# Mutating a nanobody against a PA4642 family protein

Target, a PA4642 family protein from unclassified Congregibacter: MRKDKAKVLDEQWDDERVASFLEPRPGDGENADFRLLLRAYQSMRDSDFARFLPLFCSAGRDINAVGDEGKTLLQEVSEHRYGTAYAEVLKTHGATEGAG

Starting nanobody: QVQLVESGGGLVQPRGSLRLSCAASGFTSHILLLSWYRQAPGKEREMVSTILLITGSTNYSDSVKGRFTISRDNAKNTVYLHMNSLKPEDTAVYYCNAFTLDGSPWGQGTQVTVSS

Folding the sequences together gives this model.
């Protein structure tokens, strides 16, 4: 996410690096599923995010979890200029705009 | 190439306890998650608990949270499901599942029966 990491953005992350984003942080609280999903979105290319989502769902996490403002990640990403690929990946794995 | 063998099922009284084991063998270095699922008669298979092997992070369904604990043996690819305060509603076949890049194999299951 910093400039010095842009040099490796063309390189696919290994599975362990992708899976490491399933670790909740202190302070995530009841929004843990949303916060895990948001951090992955913010940190990963769409191709790595596509690899993350099956793991996220298989770990029993809710792809339609809502953040503090009552929006799912799909709802937030759909408003973003460069979010189209991520929105498509989310929908492929069961994200809906109507969750709430 | 990953094989899973569950054990530890049986008949138990309400409020009793049971420990299930799932031993993974074969190409276990590629397993990212180990999970317990269950299927009661006439119902769909449902997630019970998961453990992410790289970090040890765990997750539980709401129906078992506070009563069941998943753990693992660091020396082996074995996970356990420690089941406490058992209820008749917990009666099901319990399955182990491994998530890998090449597939998500299942064990054959072990029956848990909580008498009513």
């Amino acid at each position: 996410m910093r400039k010095d990491k842009a040099k490796v953005l063309d390189e696919q992350w290994d599975d362990e690096r992708v899976a490491s984003f399933l670790e909740p942080r202190p302070g995530d609280g009841e929004n843990a599923d949303f916060r895990l999903l948001l951090r992955a979105y913010q940190s990963m290319r769409d191709s790595d995010f596509a690899r993350f989502l099956p793991l996220f769902c298989s770990a029993g996490r809710d792809i339609n979890a809502v953040g503090d403002e009552g929006k799912t990640l799909l709802q937030e990403v759909s408003e973003h200029r460069y979010g189209t690929a991520y929105a498509e990946v989310l929908k492929t794995h069961g994200a809906t705009e109507g969750a709430g | 190439q990953v094989q899973l063998v569950e054990s530890g099922g049986g008949l138990v009284q309400p409020r009793g306890s049971l420990r299930l084991s799932c031993a993974a063998s074969g190409f276990t270095s590629h397993i990212l998650l180990l999970s317990w699922y269950r299927q009661a008669p006439g119902k769909e298979r449902e997630m019970v608990s998961t453990i992410l092997l790289i970090t040890g992070s765990t997750n539980y369904s709401d129906s078992v949270k506070g009563r069941f604990t998943i753990s693992r043996d660091n020396a082996k690819n074995t996970v356990y499901l420690h089941m406490n305060s058992l209820k008749p509603e917990d009666t099901a076949v319990y399955y182990c599942n491994a998530f890998t890049l090449d597939g998500s194999p299942w064990g054959q299951g072990t029956q848990v029966t909580v008498s009513s």

The target site combines acidic Asp15, Glu16 and Glu23 with nonpolar Ala19, Leu22, Pro54, Leu55 and Ala59, mostly on helices. The binder initially meets it with Leu32 and Leu33 in CDR1, Thr50, Leu52, Ile54, Thr55 and Asn59 in CDR2, and Phe99 and Leu101 in CDR3. Numbering runs sequentially along each chain, without an antibody scheme.

All structures, and every verdict on whether a mutation helps or harms binding, are computed rather than measured.

## Trial 1: L32G and F99E

Q: What happens when glycine and glutamate replace two hydrophobic binder residues?

A: The variant ranks far lower, with no reliable pose. Binder Leu32 had rested against target Asp15 and Leu55, and Phe99 against target Pro54, Leu55 and Ser58. Both replacements probably sacrifice nonpolar packing.

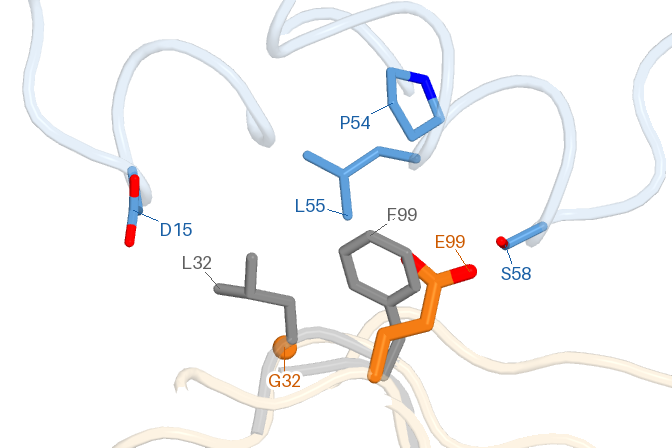
L32G and F99E on the earlier pose (old side chains gray, new orange), with target Asp15, Pro54, Leu55 and Ser58 in blue. Here and below, any dashes link polar atoms that lie close in one sampled model; the description keeps to bonds found in a majority of the models.

## Trial 2: T55G and L101G

Q: How do glycines fare in CDR2 and CDR3?

A: They outperform the start in silico, and both enter the running best. Binder Gly55 only grazes target Glu23, where threonine packed, and position 101 releases target Asp15. Binder Asn59 also leaves target Arg61. These lost contacts do not explain the gain.

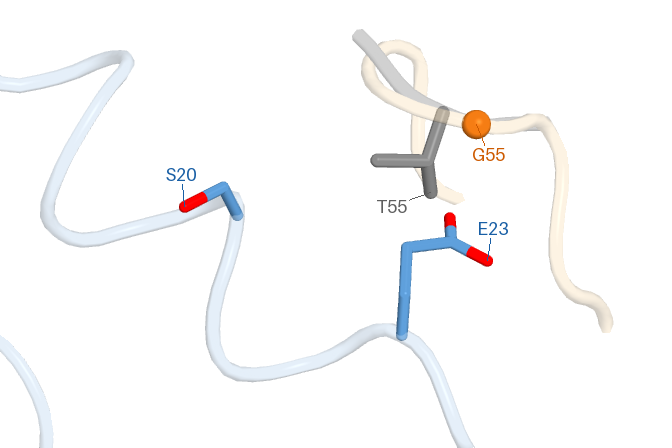
T55G beside target Ser20 and Glu23.

## Trial 3: S57R and N59H

Q: Does CDR2 benefit from larger polar side chains?

A: This pair underperforms badly in silico and cannot be placed with confidence. Binder Ser57 had hydrogen-bonded to target Glu23, and Asn59 to the backbone of target Ala59 and Gly60. Bulkier residues may spoil that geometry.

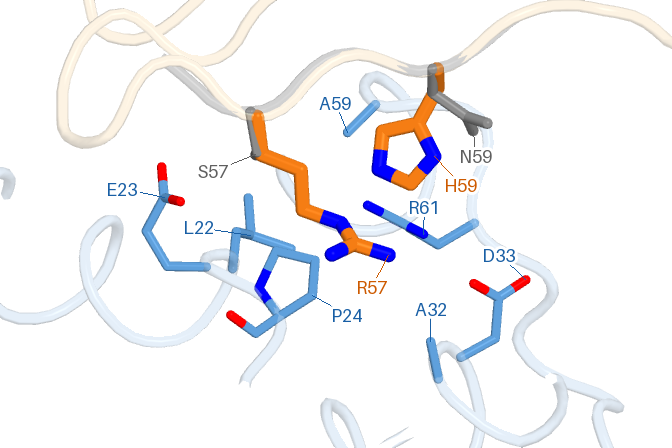
S57R and N59H on the earlier pose, near target Glu23, Ala59 and Arg61.

## Trial 4: I54F and G101L

Q: What follows from phenylalanine at binder position 54 and leucine back at 101?

A: The design ranks lower. Phe54 lies against target Glu16 as isoleucine did, and Leu101 regains target Asp15. Extra hydrophobic bulk may be a poor match for these acidic residues.

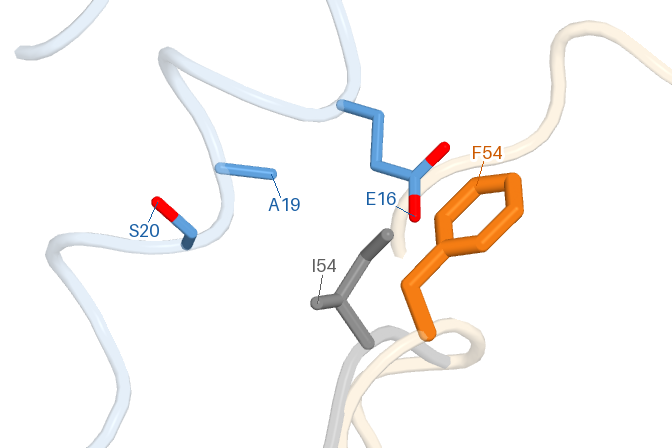
I54F beside target Glu16, Ala19 and Ser20.

## Trial 5: H30P and I54V

Q: How does proline in CDR1 combine with a smaller branched residue in CDR2?

A: The pair ranks higher and joins the running best. Binder Val54 keeps target Glu16 and adds Ser20. Binder Pro30 brushes Glu16, whereas histidine had no lasting contact, and binder Leu32 now packs there too. The loops may sit more snugly, through either mutation.

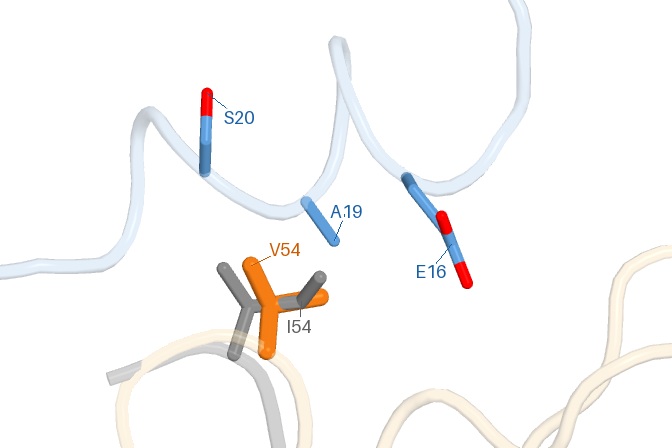
I54V beside target Glu16, Ala19 and Ser20.

## Trial 6: T50P and G55D

Q: What do proline and aspartate do in CDR2?

A: They rank far lower, leaving the pose uncertain. Binder Thr50 had packed against target Ala59, and Gly55 lay at the edge of target Glu23. Proline may distort the backbone, while aspartate could repel the glutamate.

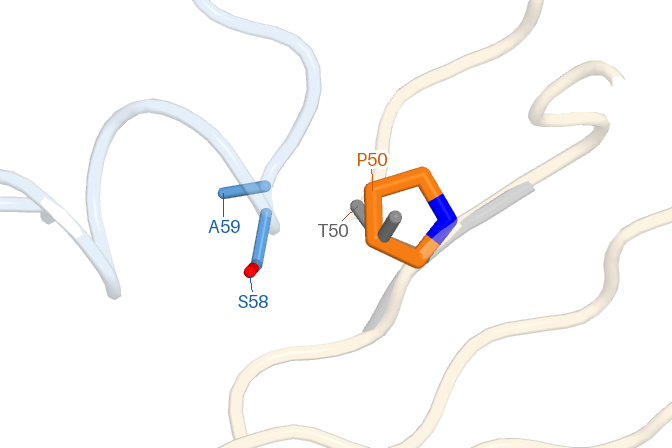
T50P on the earlier pose, near target Ser58 and Ala59.

## Trial 7: L32F and T50I

Q: Is more hydrophobic bulk useful at binder positions 32 and 50?

A: The variant heavily underperforms in silico, without a dependable pose. Leu32 had fitted against target Asp15, Glu16, Ala19 and Leu55, and Thr50 against target Ala59. Either spot may lack spare room.

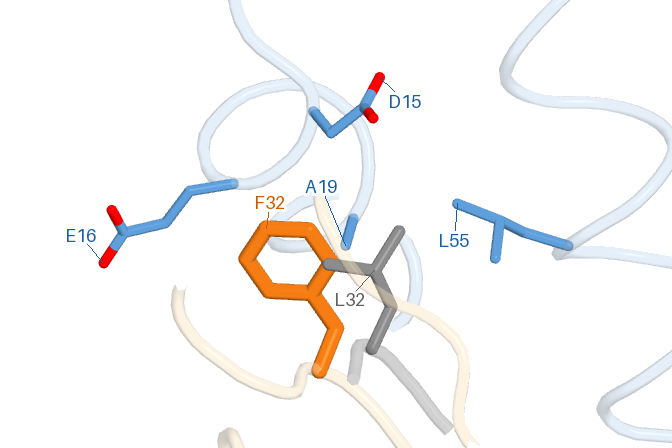
L32F among target Asp15, Glu16, Ala19 and Leu55.

## Trial 8: P30V and L52R

Q: How does the binder respond to valine at 30 and arginine at 52?

A: It ranks much lower, and no trustworthy pose emerges. Pro30 had only skimmed target Glu16, but Leu52 lay against target Leu22 and Glu23. Arginine may be too long there, despite its complementary charge.

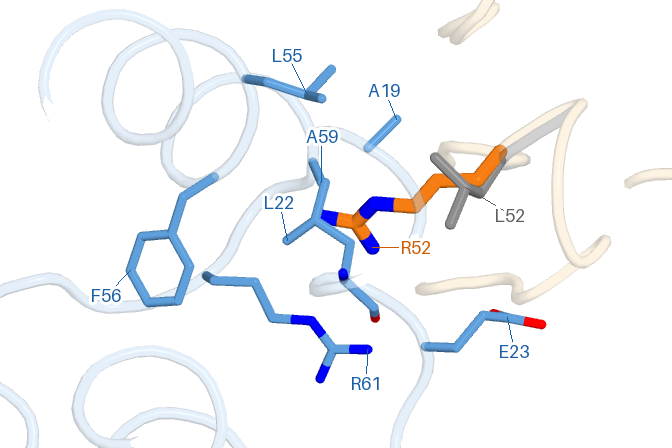
L52R on the earlier pose, near target Ala19, Leu22 and Glu23.

## Trial 9: L33F and N59A

Q: What if binder position 33 grows while 59 shrinks?

A: The result ranks far lower, its placement unresolved. Leu33 had nestled against target Leu55, Ser58 and Ala59, where a ring may clash. Alanine also lacks the amide that let binder Asn59 bond to the target backbone.

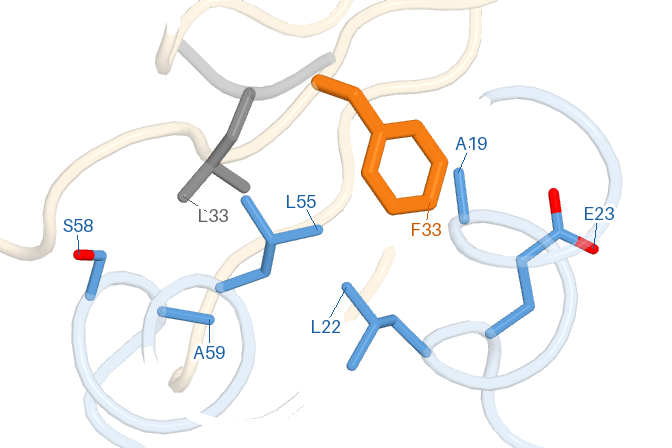
L33F near target Leu55, Ser58 and Ala59.

## Trial 10: L52I and V54A

Q: Do modest aliphatic swaps in CDR2 matter?

A: They underperform in silico. Binder Ile52 keeps target Leu22 but loses Glu23, and Ala54 trades target Glu16 and Ser20 for a faint touch on Glu23. A new backbone hydrogen bond from binder Gly55 to Glu23 apparently cannot compensate.

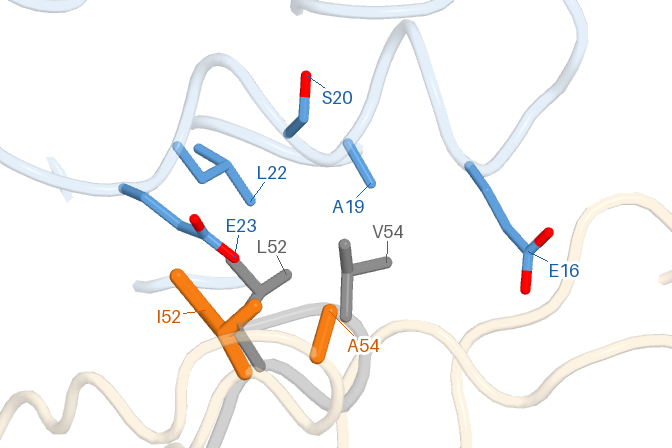
L52I and V54A near target Glu16, Ser20, Leu22 and Glu23.

## Trial 11: L52M and V54Q

Q: What about longer, flexible side chains at the same positions?

A: This variant ranks lower. Binder Met52 holds target Leu22 and exchanges Glu23 for Ala19, while Gln54 scarcely reaches target Glu16 and loses Ser20. Valine's compact packing is probably missed.

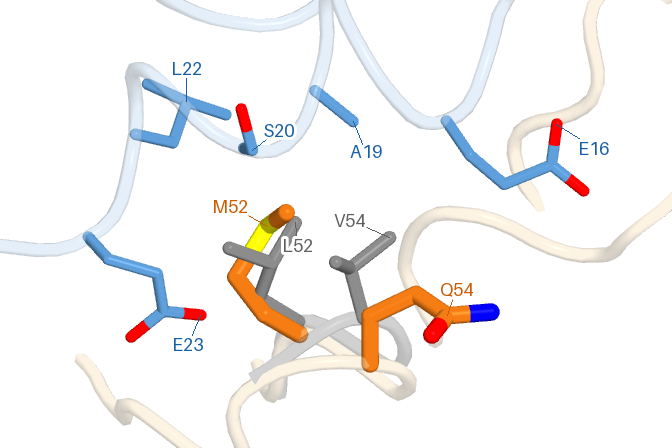
L52M and V54Q near target Glu16, Ala19 and Leu22.

## Trial 12: L34M and L52N

Q: What happens when methionine and asparagine replace two binder leucines?

A: The pair outperforms the running best in silico and is carried forward. Binder Asn52 still packs against target Leu22, and now hydrogen-bonds to Glu23 and the Ala19 backbone. Binder Val54 gains target Ala19 too. Position 34 makes no stable target contact either way, so the new bonds are the likelier cause, though not an isolated one.

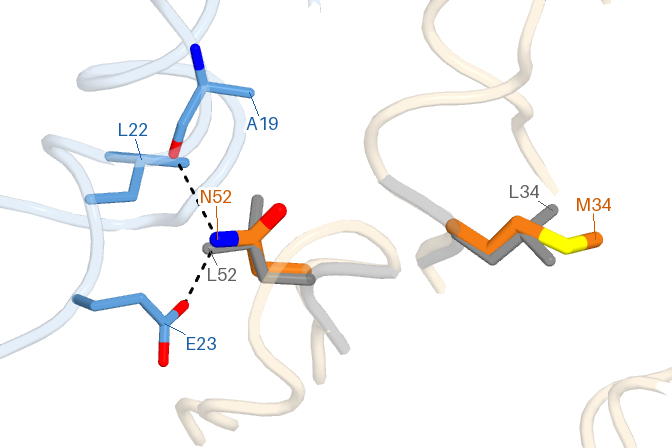
L52N and L34M with target Ala19, Leu22 and Glu23.

## Trial 13: S35R and G55Y

Q: How do large residues fare at two small binder positions?

A: They rank far lower, and the nanobody docks differently. Ser35 and Gly55 had grazed target Ser58 and Glu23, respectively. Now Arg35 forms a salt bridge with target Glu16, while Tyr55 packs against target Arg51 and Pro54 and bonds to the Arg51 backbone. These contacts seem a poor exchange for the earlier fit.

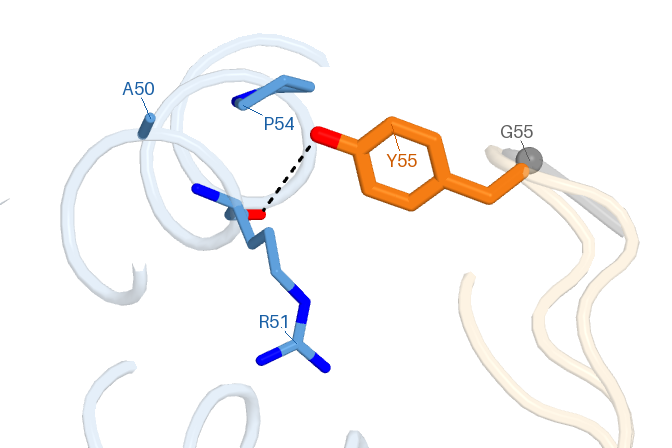
G55Y near target Ala50, Arg51 and Pro54, with the old binder laid onto the new pose.

## Trial 14: L33I and V54Y

Q: What comes of isoleucine in CDR1 with tyrosine in CDR2?

A: The design falls far lower in the ranking. Binder Ile33 keeps target Ala59 and gains Leu22 but loses Leu55 and Ser58. Tyr54 retains target Glu16 and Ala19 without Ser20, and binder Leu32 shifts from Glu16 and Ala19 to target Leu55. The altered shapes appear to unsettle the packing.

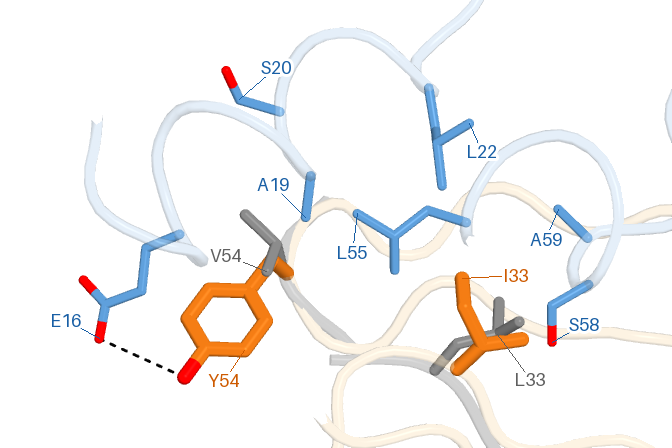
L33I and V54Y near target Glu16, Ala19, Leu22 and Leu55.

## Trial 15: N59A and G101S

Q: What if the binder loses an amide in CDR2 and gains a hydroxyl in CDR3?

A: It underperforms in silico. Ser101 hydrogen-bonds to target Asp15, which glycine hardly reached. However, binder position 59 loses its bonds to the backbone of target Ala59 and Gly60, and binder Thr50 loses its own, probably outweighing that gain. Binder Leu32 also swaps target Glu16 for Leu55.

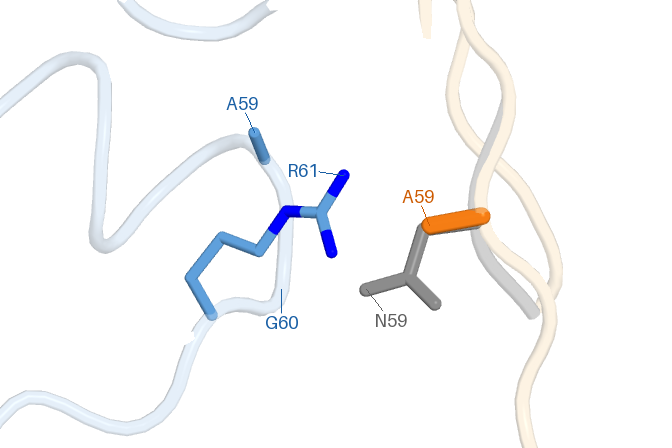
N59A beside target Ala59, Gly60 and Arg61.

## Trial 16: T50W and G56H

Q: How does CDR2 respond to two aromatic rings?

A: The variant ranks far lower and finds no convincing pose. Binder Thr50 had packed against target Ala59 and bonded to its backbone, while Gly56 skimmed target Glu23. The rings probably crowd this close approach.

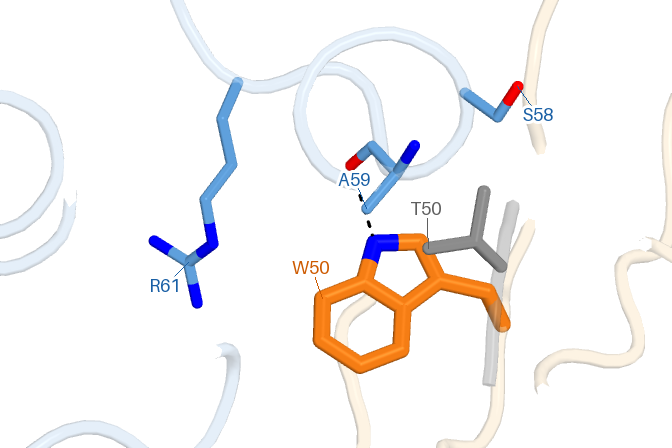
T50W beside target Ser58, Ala59 and Arg61.

## Trial 17: N52R and G56A

Q: What do arginine at binder position 52 and alanine at 56 bring?

A: They underperform sharply in silico, with no reliable docking. Asn52's fit against target Ala19, Leu22 and Glu23 is presumably lost, and alanine may restrict the loop where Gly56 brushed Glu23.

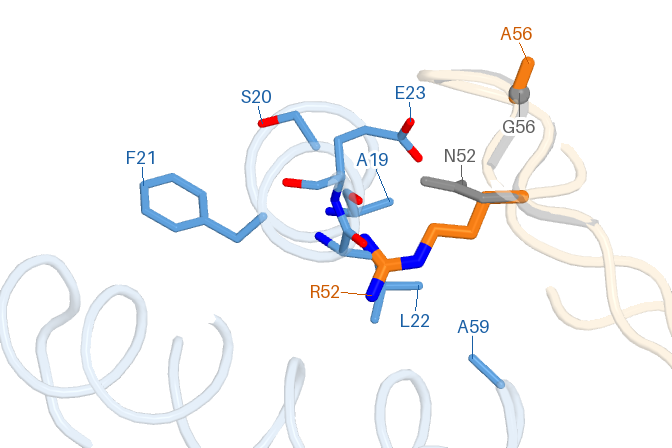
N52R and G56A on the earlier pose, near target Ala19, Leu22 and Glu23.

## Trial 18: S35T and N52L

Q: What if leucine returns to binder position 52, alongside threonine at 35?

A: The pair ranks far lower. Thr35, like serine, only grazes target Ser58. Leu52 packs against target Ala19, Leu22 and Glu23 without asparagine's hydrogen bonds. Binder Thr50 loses its bond to target Ala59, Ser57 its backbone bond to target Glu23, and Val54 its contact with target Ala19. Asn52 may therefore organize the loop, although S35T could contribute.

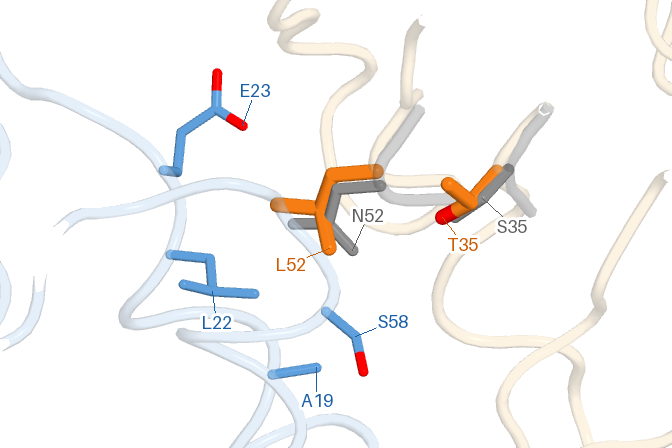
N52L and S35T with target Ala19, Leu22, Glu23 and Ser58.

## Trial 19: F99I and G101K

Q: How do isoleucine and lysine fare in CDR3?

A: They rank much lower, and the pose is undetermined. Binder Phe99 had covered target Pro54, Leu55 and Ser58, a surface isoleucine may not span. Lysine brings no evident rescue, although Gly101 lay near acidic target Asp15.

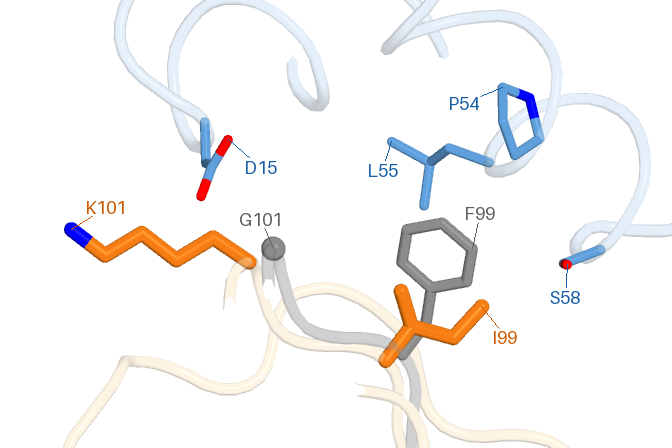
F99I and G101K on the earlier pose, near target Asp15, Pro54, Leu55 and Ser58.

## What the target wants

The overall best comes from trial 12 and carries H30P, L34M, L52N, I54V, T55G and L101G. It ranks far higher than the start, with a confidently predicted interface.

Final nanobody: QVQLVESGGGLVQPRGSLRLSCAASGFTSPILLMSWYRQAPGKEREMVSTINLVGGSTNYSDSVKGRFTISRDNAKNTVYLHMNSLKPEDTAVYYCNAFTGDGSPWGQGTQVTVSS

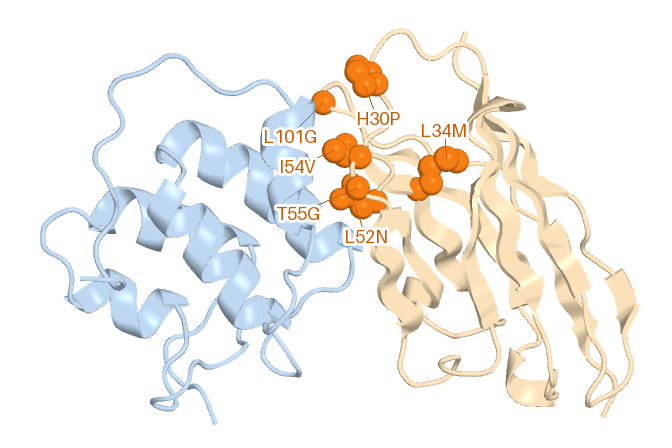
The final complex, with the target pale blue, the binder pale orange and mutated side chains as orange spheres.

The predictions favor a compact, hydrogen-bonding CDR2. Binder Asn52 engages target Glu23 and the Ala19 backbone, Ser57 bonds to target Glu23, and Thr50 and Asn59 hold the target backbone around Ala59 and Gly60.

They also favor closely sized hydrophobic side chains: binder Leu32 and Val54 along the target helix from Asp15 to Ser20, and binder Leu33 and Phe99 along the target helix from Pro54 to Ala59. Glycine suits binder positions 55, 56 and 101.

Because mutations came in pairs, individual effects remain inferences. Still, the predictions argue against aromatic bulk at binder positions 32, 33, 50 and 54, arginine at 52, and replacing Asn59 or Phe99. Every variant adding arginine or lysine ranks far lower, so even beside this site's acidic residues, fit appears to matter more than opposite charge.